Fitting a nanobody to a colicin D domain

The site on this colicin D domain-containing protein from Mycobacteriales posed a problem of mixed chemistry. It combined nonpolar side chains from a strand and a helix with acidic groups, a histidine and the chain's N-terminus. A binder had to cover the greasy surface while leaving the polar groups satisfied, either by its own atoms or by water. All structures and binding outcomes here were computed, and none came from an assay.

The target sequence: MIDEVPLQTDLRQIEEKYSQHAEDFGVTDPRGRAGFGNFDRALKQFVDDPATMHIQGTFRGQPAILNYNPDSGLCVIQKPDGTFISGWKLSPEQTHNVLTRGSL

The starting nanobody: QVKLQESGGGLVQPGGSLRLSCASSVPISTFLSTGWYRQAPGKQRELVAGILRTGGTYYADSVKGRFTISRDDAKNTVFLQMNSLTTEDTAVYYCNASLRIGRNLPYYWGQGTQVTVSS

Both chains are numbered sequentially, with no antibody numbering scheme. In the starting model, the nanobody's L32 in CDR1 and L105 in CDR3 lay against the target's M53 and L99, with L105 also reaching I55. From CDR2, L52 and Y58 met the target helix around P92, and R53 paired with the target's D71. The binder's S33, Y37 and L47 surrounded the target's H96, while its R100 and R103 engaged the N-terminus. Every edit was made in the nanobody, and each variant was compared with the parent sequence, meaning the best design up to that point.

Given N104->T in CDR3, the model expected essentially unaltered binding. The asparagine had only grazed the target's M1, and the threonine made equally little of H54. The pose shifted, however: the binder's S33 and Y37 gave up their hydrogen bonds to the target's H96 for new ones to the L99 backbone and T100, respectively, and its L32 left L99. These exchanges apparently balanced, and the edit was not kept.

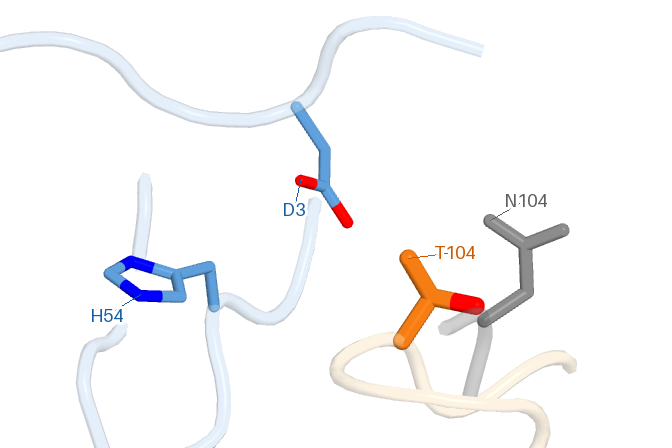
N104->T near the target's D3 and H54, with the old binder laid onto the new pose, the old side chain gray, the new one orange and target residues blue. Throughout, dashed lines are the polar contacts of just the one model drawn; only those that persist from model to model count as bonds in the text.

The L52->F variant was predicted to bind far more weakly than the parent sequence. This CDR2 leucine had rested against P92 and T95 of the target helix, and with phenylalanine no reliable pose emerged. Both residues are hydrophobic, so the likely trouble was shape: a broad, rigid ring may not fit where a branched aliphatic side chain did.

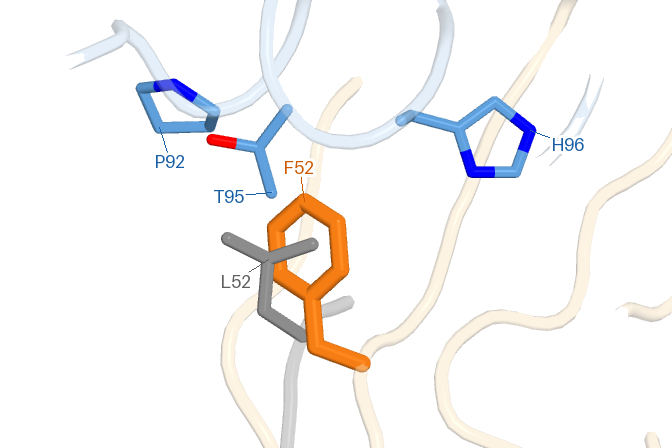
L52->F beside the target's P92, T95 and H96.

For this binder, L32->F, Y58->H and N96->F together were computed to hinder binding severely. L32 had covered the target's M53 and L99, Y58 had lain along P92 and E93 while hydrogen bonding to the latter, and the binder's N96 in CDR3 had just brushed the target's H96. The variant could not be placed with confidence. The added phenylalanines may have crowded the interface, but no single edit could be blamed.

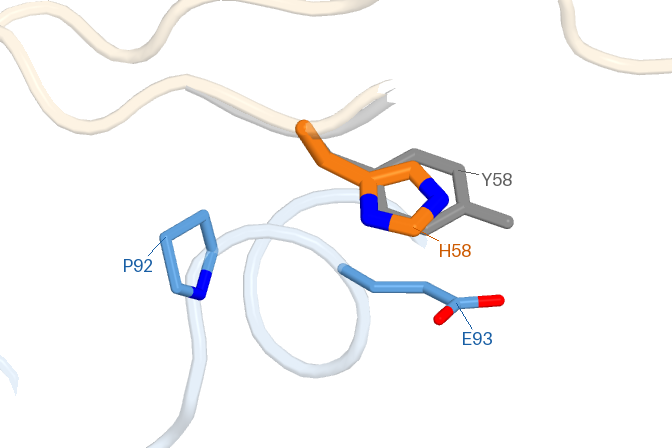
Y58->H near the target's P92 and E93, with the variant laid onto the earlier pose.

The CDR3 edits R103->E, N104->L and L105->Y pushed predicted binding sharply downward, leaving no dependable complex. R103 had formed a salt bridge with the target's D3 and a backbone-to-backbone hydrogen bond with M1, and glutamate would bring like charges together there. Tyrosine also demanded more room than L105 had occupied among the target's M53, I55 and L99. Either could have mattered, whereas N104 had little contact to lose.

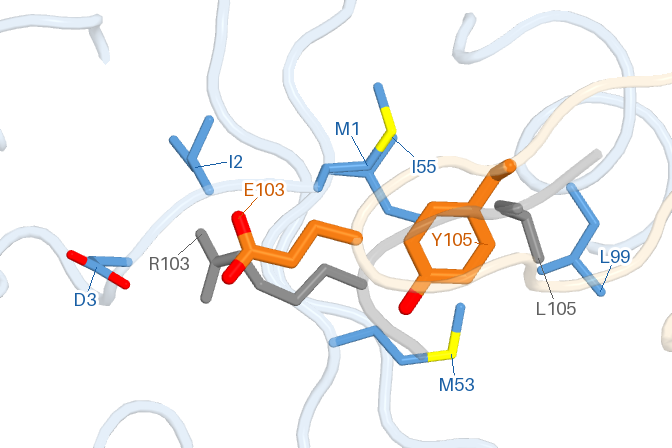
L105->Y and R103->E with the target's M1, I2, D3, M53, I55 and L99.

Taken as a set, L52->F, R103->D and L105->I appeared strongly to disfavor binding in the model, which again found no convincing pose. Aspartate removed the positive partner of the target's D3, and isoleucine moved the branch point of the side chain facing M53, I55 and L99. Since L52->F had been so damaging alone, this variant said little about the other edits.

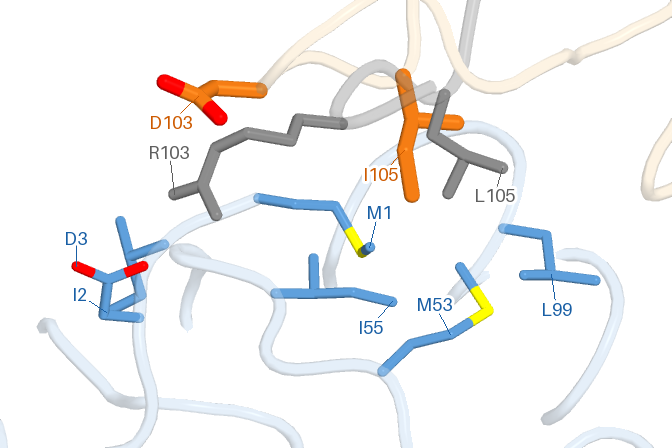
L105->I and R103->D with the target's M1, I2, D3, M53, I55 and L99.

If tested, G102->N with R103->V and L105->A would be expected to come out far behind the parent sequence. The glycine had scarcely met the target's M1, but valine could not replace the arginine's salt bridge to D3, and alanine was too short to span the leucine's hydrophobic patch. No trustworthy pose remained to distinguish these possible causes.

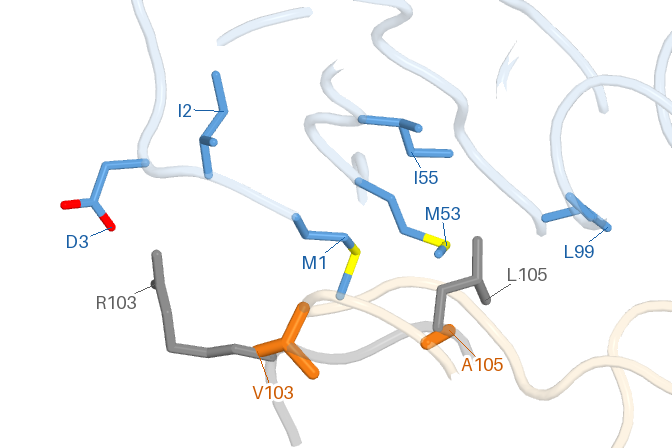
R103->V and L105->A near the target's M1, D3, M53, I55 and L99, with the variant laid onto the earlier pose.

Given L105->G alone, the model expected greatly diminished binding and could not settle on a pose. This isolated the position. The leucine had bridged M53 and I55 on the target's strand and L99 on its helix, so removing the side chain presumably left that nonpolar surface uncovered. Glycine may also have loosened CDR3.

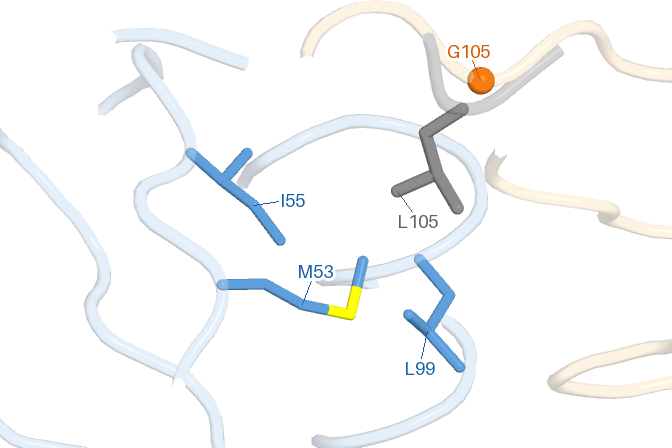
L105->G near the target's M53, I55 and L99, with the variant laid onto the earlier pose.

The R100->I variant was predicted to bind on par with the parent sequence. This CDR3 arginine had leaned on the target's M1 and M53 without forming a salt bridge, and isoleucine retained the M53 contact. The position seemed to be supplying nonpolar surface, with its charge dispensable. The arginine stayed.

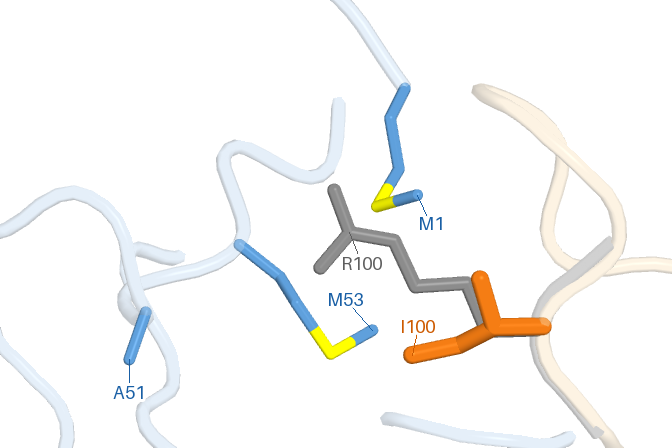
R100->I with the target's M1, A51 and M53.

For this binder, Y58->N, L105->S and Y107->Q were computed to hinder binding badly, and no credible pose was found. Asparagine removed the ring lying against the target's P92 and E93, and glutamine replaced a CDR3 tyrosine that had hardly reached the target's T100. Serine put a small polar group where leucine had covered M53, I55 and L99, which made it the natural suspect after the glycine result.

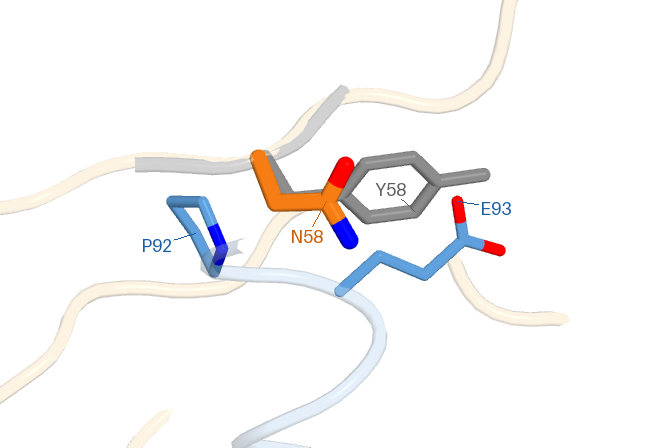
Y58->N near the target's P92 and E93, with the variant laid onto the earlier pose.

The combination Y58->N, S98->V and Y107->Q pushed predicted binding sharply upward and became the parent sequence. N58 still lay against the target's P92 and E93, although the tyrosine's hydrogen bond was gone. In CDR3, S98 had only skimmed the target's L99 and T100, whereas valine made a proper nonpolar contact with L99. Q107 settled against T100 and hydrogen bonded to its backbone. The gain could not be assigned to one edit, but the preceding variant had shared two of them, which strengthened the suspicion against L105->S.

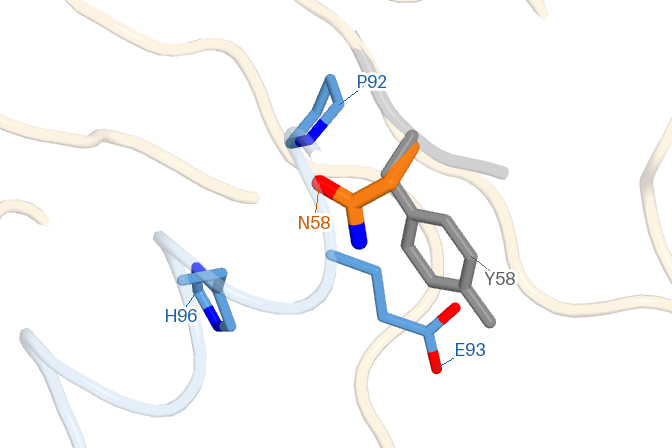
Y58->N with the target's P92, E93 and H96.

Taken on its own, N58->R appeared to disfavor binding in the model. An arginine beside the target's E93 might look attractive, but it touched the glutamate without forming a salt bridge and lost the contact with P92. Hydrogen bonds from the binder's S33 to H96 and from its Q107 to the T100 backbone also disappeared. The long side chain perhaps sat poorly against this part of the helix.

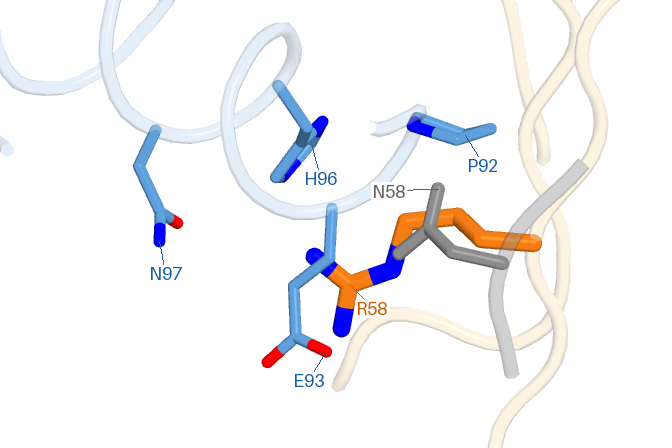
N58->R with the target's P92, E93, H96 and N97.

If tested, L32->I with L52->Y and T57->V would be expected to fall well behind the parent sequence. In the parent, L32 touched the target's M53, P70 and L99, and isoleucine lost L99. Y52 kept T95 but lost P92, while V57 in CDR2 gave up the threonine's faint contact with that proline. The binder's S33 and Q107 hydrogen bonds were again missing. The result fitted a dislike of aromatic rings at position 52, though it did not isolate that edit.

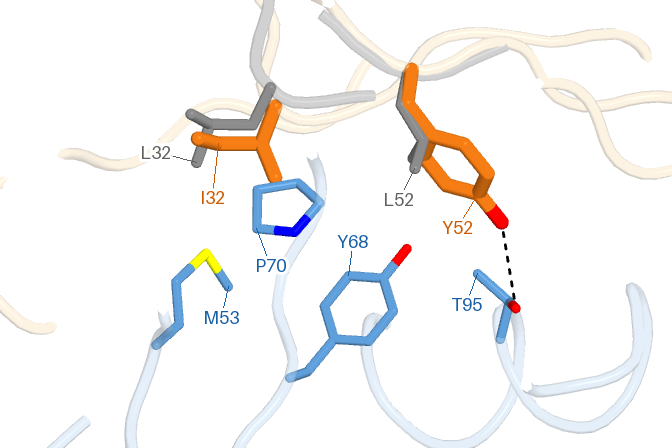
L52->Y and L32->I near the target's M53, Y68, P70 and T95, with the old binder laid onto the new pose.

Given L32->I, R53->K and N58->L, the model expected binding to stay about the same. This time I32 preserved the leucine's contacts. The binder's K53 maintained the salt bridge to the target's D71 and also touched P70, and L58 added H96 to its contacts with P92 and E93. The extra packing may have offset the loss of hydrogen bonds from the binder's S33, Y37 and Q107. Isoleucine at 32 could evidently be tolerated, but none of these edits was carried forward.

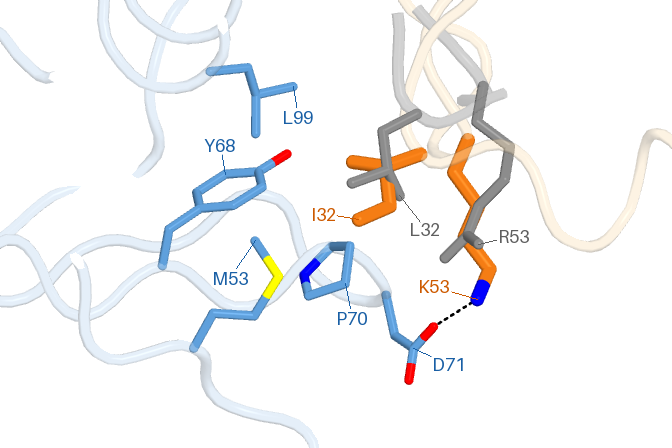
L32->I and R53->K with the target's M53, Y68, P70, D71 and L99.

The variant carrying L32->I, R100->Y and N104->E was predicted to bind much more weakly than the parent sequence. Y100 exchanged the target's M1 for I55, kept M53 and hydrogen bonded to the H54 backbone. I32 lost P70, and E104 only grazed the target's Q56. The whole pose moved, giving the binder's L52, N58 and V98 new helix contacts but separating its L52 from P92, R53 from D71 and S33 from H96. The tyrosine's local gains seemed not to repay that wider disruption, whichever edit caused it.

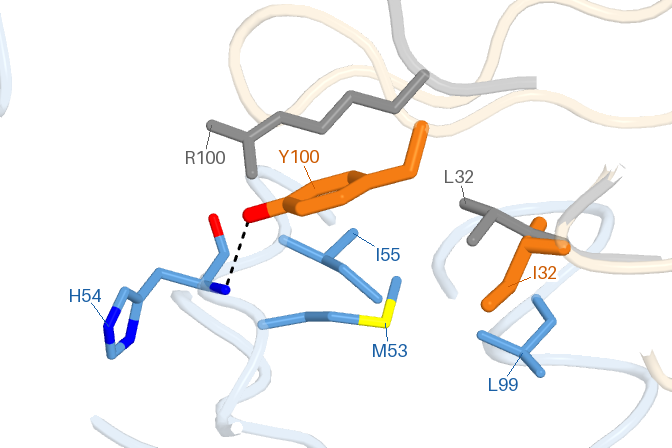
R100->Y and L32->I near the target's M53, H54, I55 and L99, with the old binder laid onto the new pose.

For this binder, G102->E was computed to be binding-neutral and was not retained. Like the glycine, the glutamate made only glancing contact with the target's M1, so its charge probably remained in solvent.

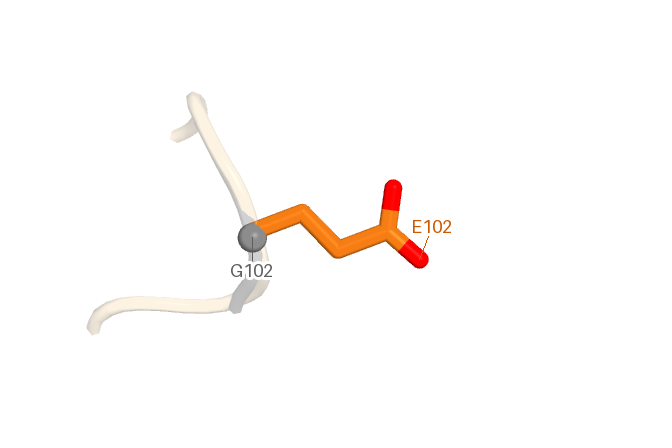
G102->E, with no target residue close enough to be drawn.

The CDR1 edit S33->A pushed predicted binding upward and was taken into the parent sequence. The serine had hydrogen bonded to the target's H96, whereas alanine only lightly touched H96 and L99, so the contacts did not explain the gain. Possibly that bond, which had come and gone among the variants, did not repay the cost of stripping water from the hydroxyl.

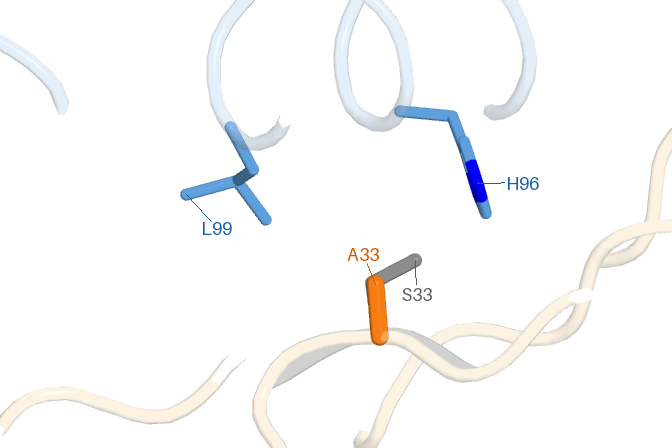
S33->A with the target's H96 and L99.

Taken on its own, G102->H appeared to be binding-neutral in the model, and the glycine stayed. Histidine also did no more than brush the target's M1, consistent with a position at the rim of the interface.

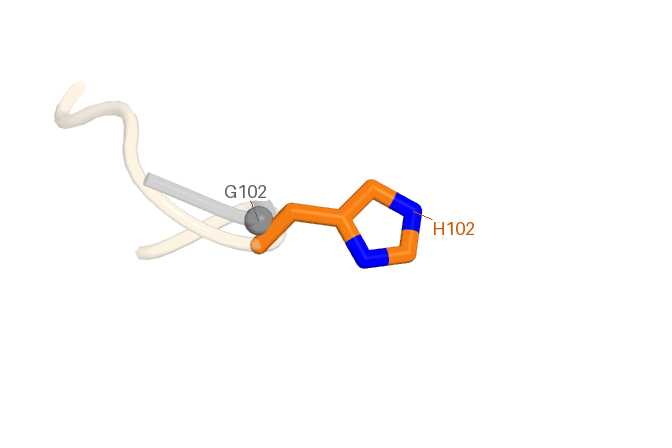
G102->H, with no target residue close enough to be drawn.

The best design overall carried S33->A, Y58->N, S98->V and Y107->Q. It had a confidently modelled interface and was predicted to bind far better than the starting nanobody.

The final sequence: QVKLQESGGGLVQPGGSLRLSCASSVPISTFLATGWYRQAPGKQRELVAGILRTGGTNYADSVKGRFTISRDDAKNTVFLQMNSLTTEDTAVYYCNAVLRIGRNLPQYWGQGTQVTVSS

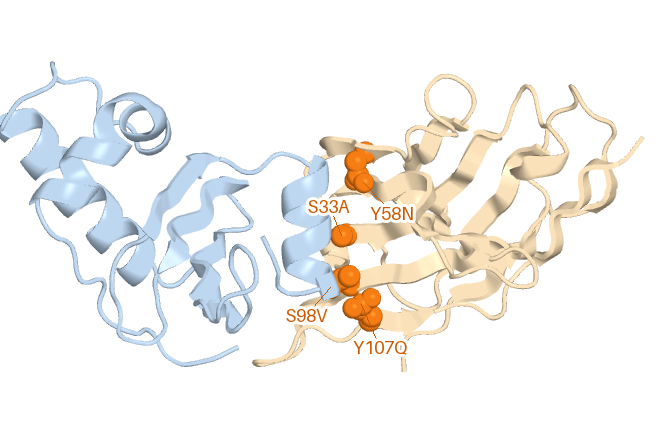
The whole final complex, with the target pale blue, the binder pale orange and the side chains that differ from the start as orange spheres.

The predictions favored closely fitting aliphatic side chains over the target's nonpolar surface. The clearest cases were the binder's L105 against M53 and I55 and its L52 against P92 and T95. Around them, the binder's L32 and V98 covered the target's L99, and its L47 met H96. The preferred design had alanine at 33, asparagine at 58 and a glutamine at 107 that reached the target's T100 backbone, although only the alanine's benefit was isolated.

The favored designs also kept positive charges opposite the target's acids: arginine, or possibly lysine, at binder position 53 for D71, and R103 for D3, with R103 additionally hydrogen bonding to the backbone of the target's M1 and I2. Binder position 100 accepted arginine or isoleucine against the target's M53, and positions 102 and 104 tolerated the single edits tried. The predictions argued against shrinking L105, putting an aromatic ring at 52 or placing arginine at 58, and, less directly, against removing the positive charge at 103.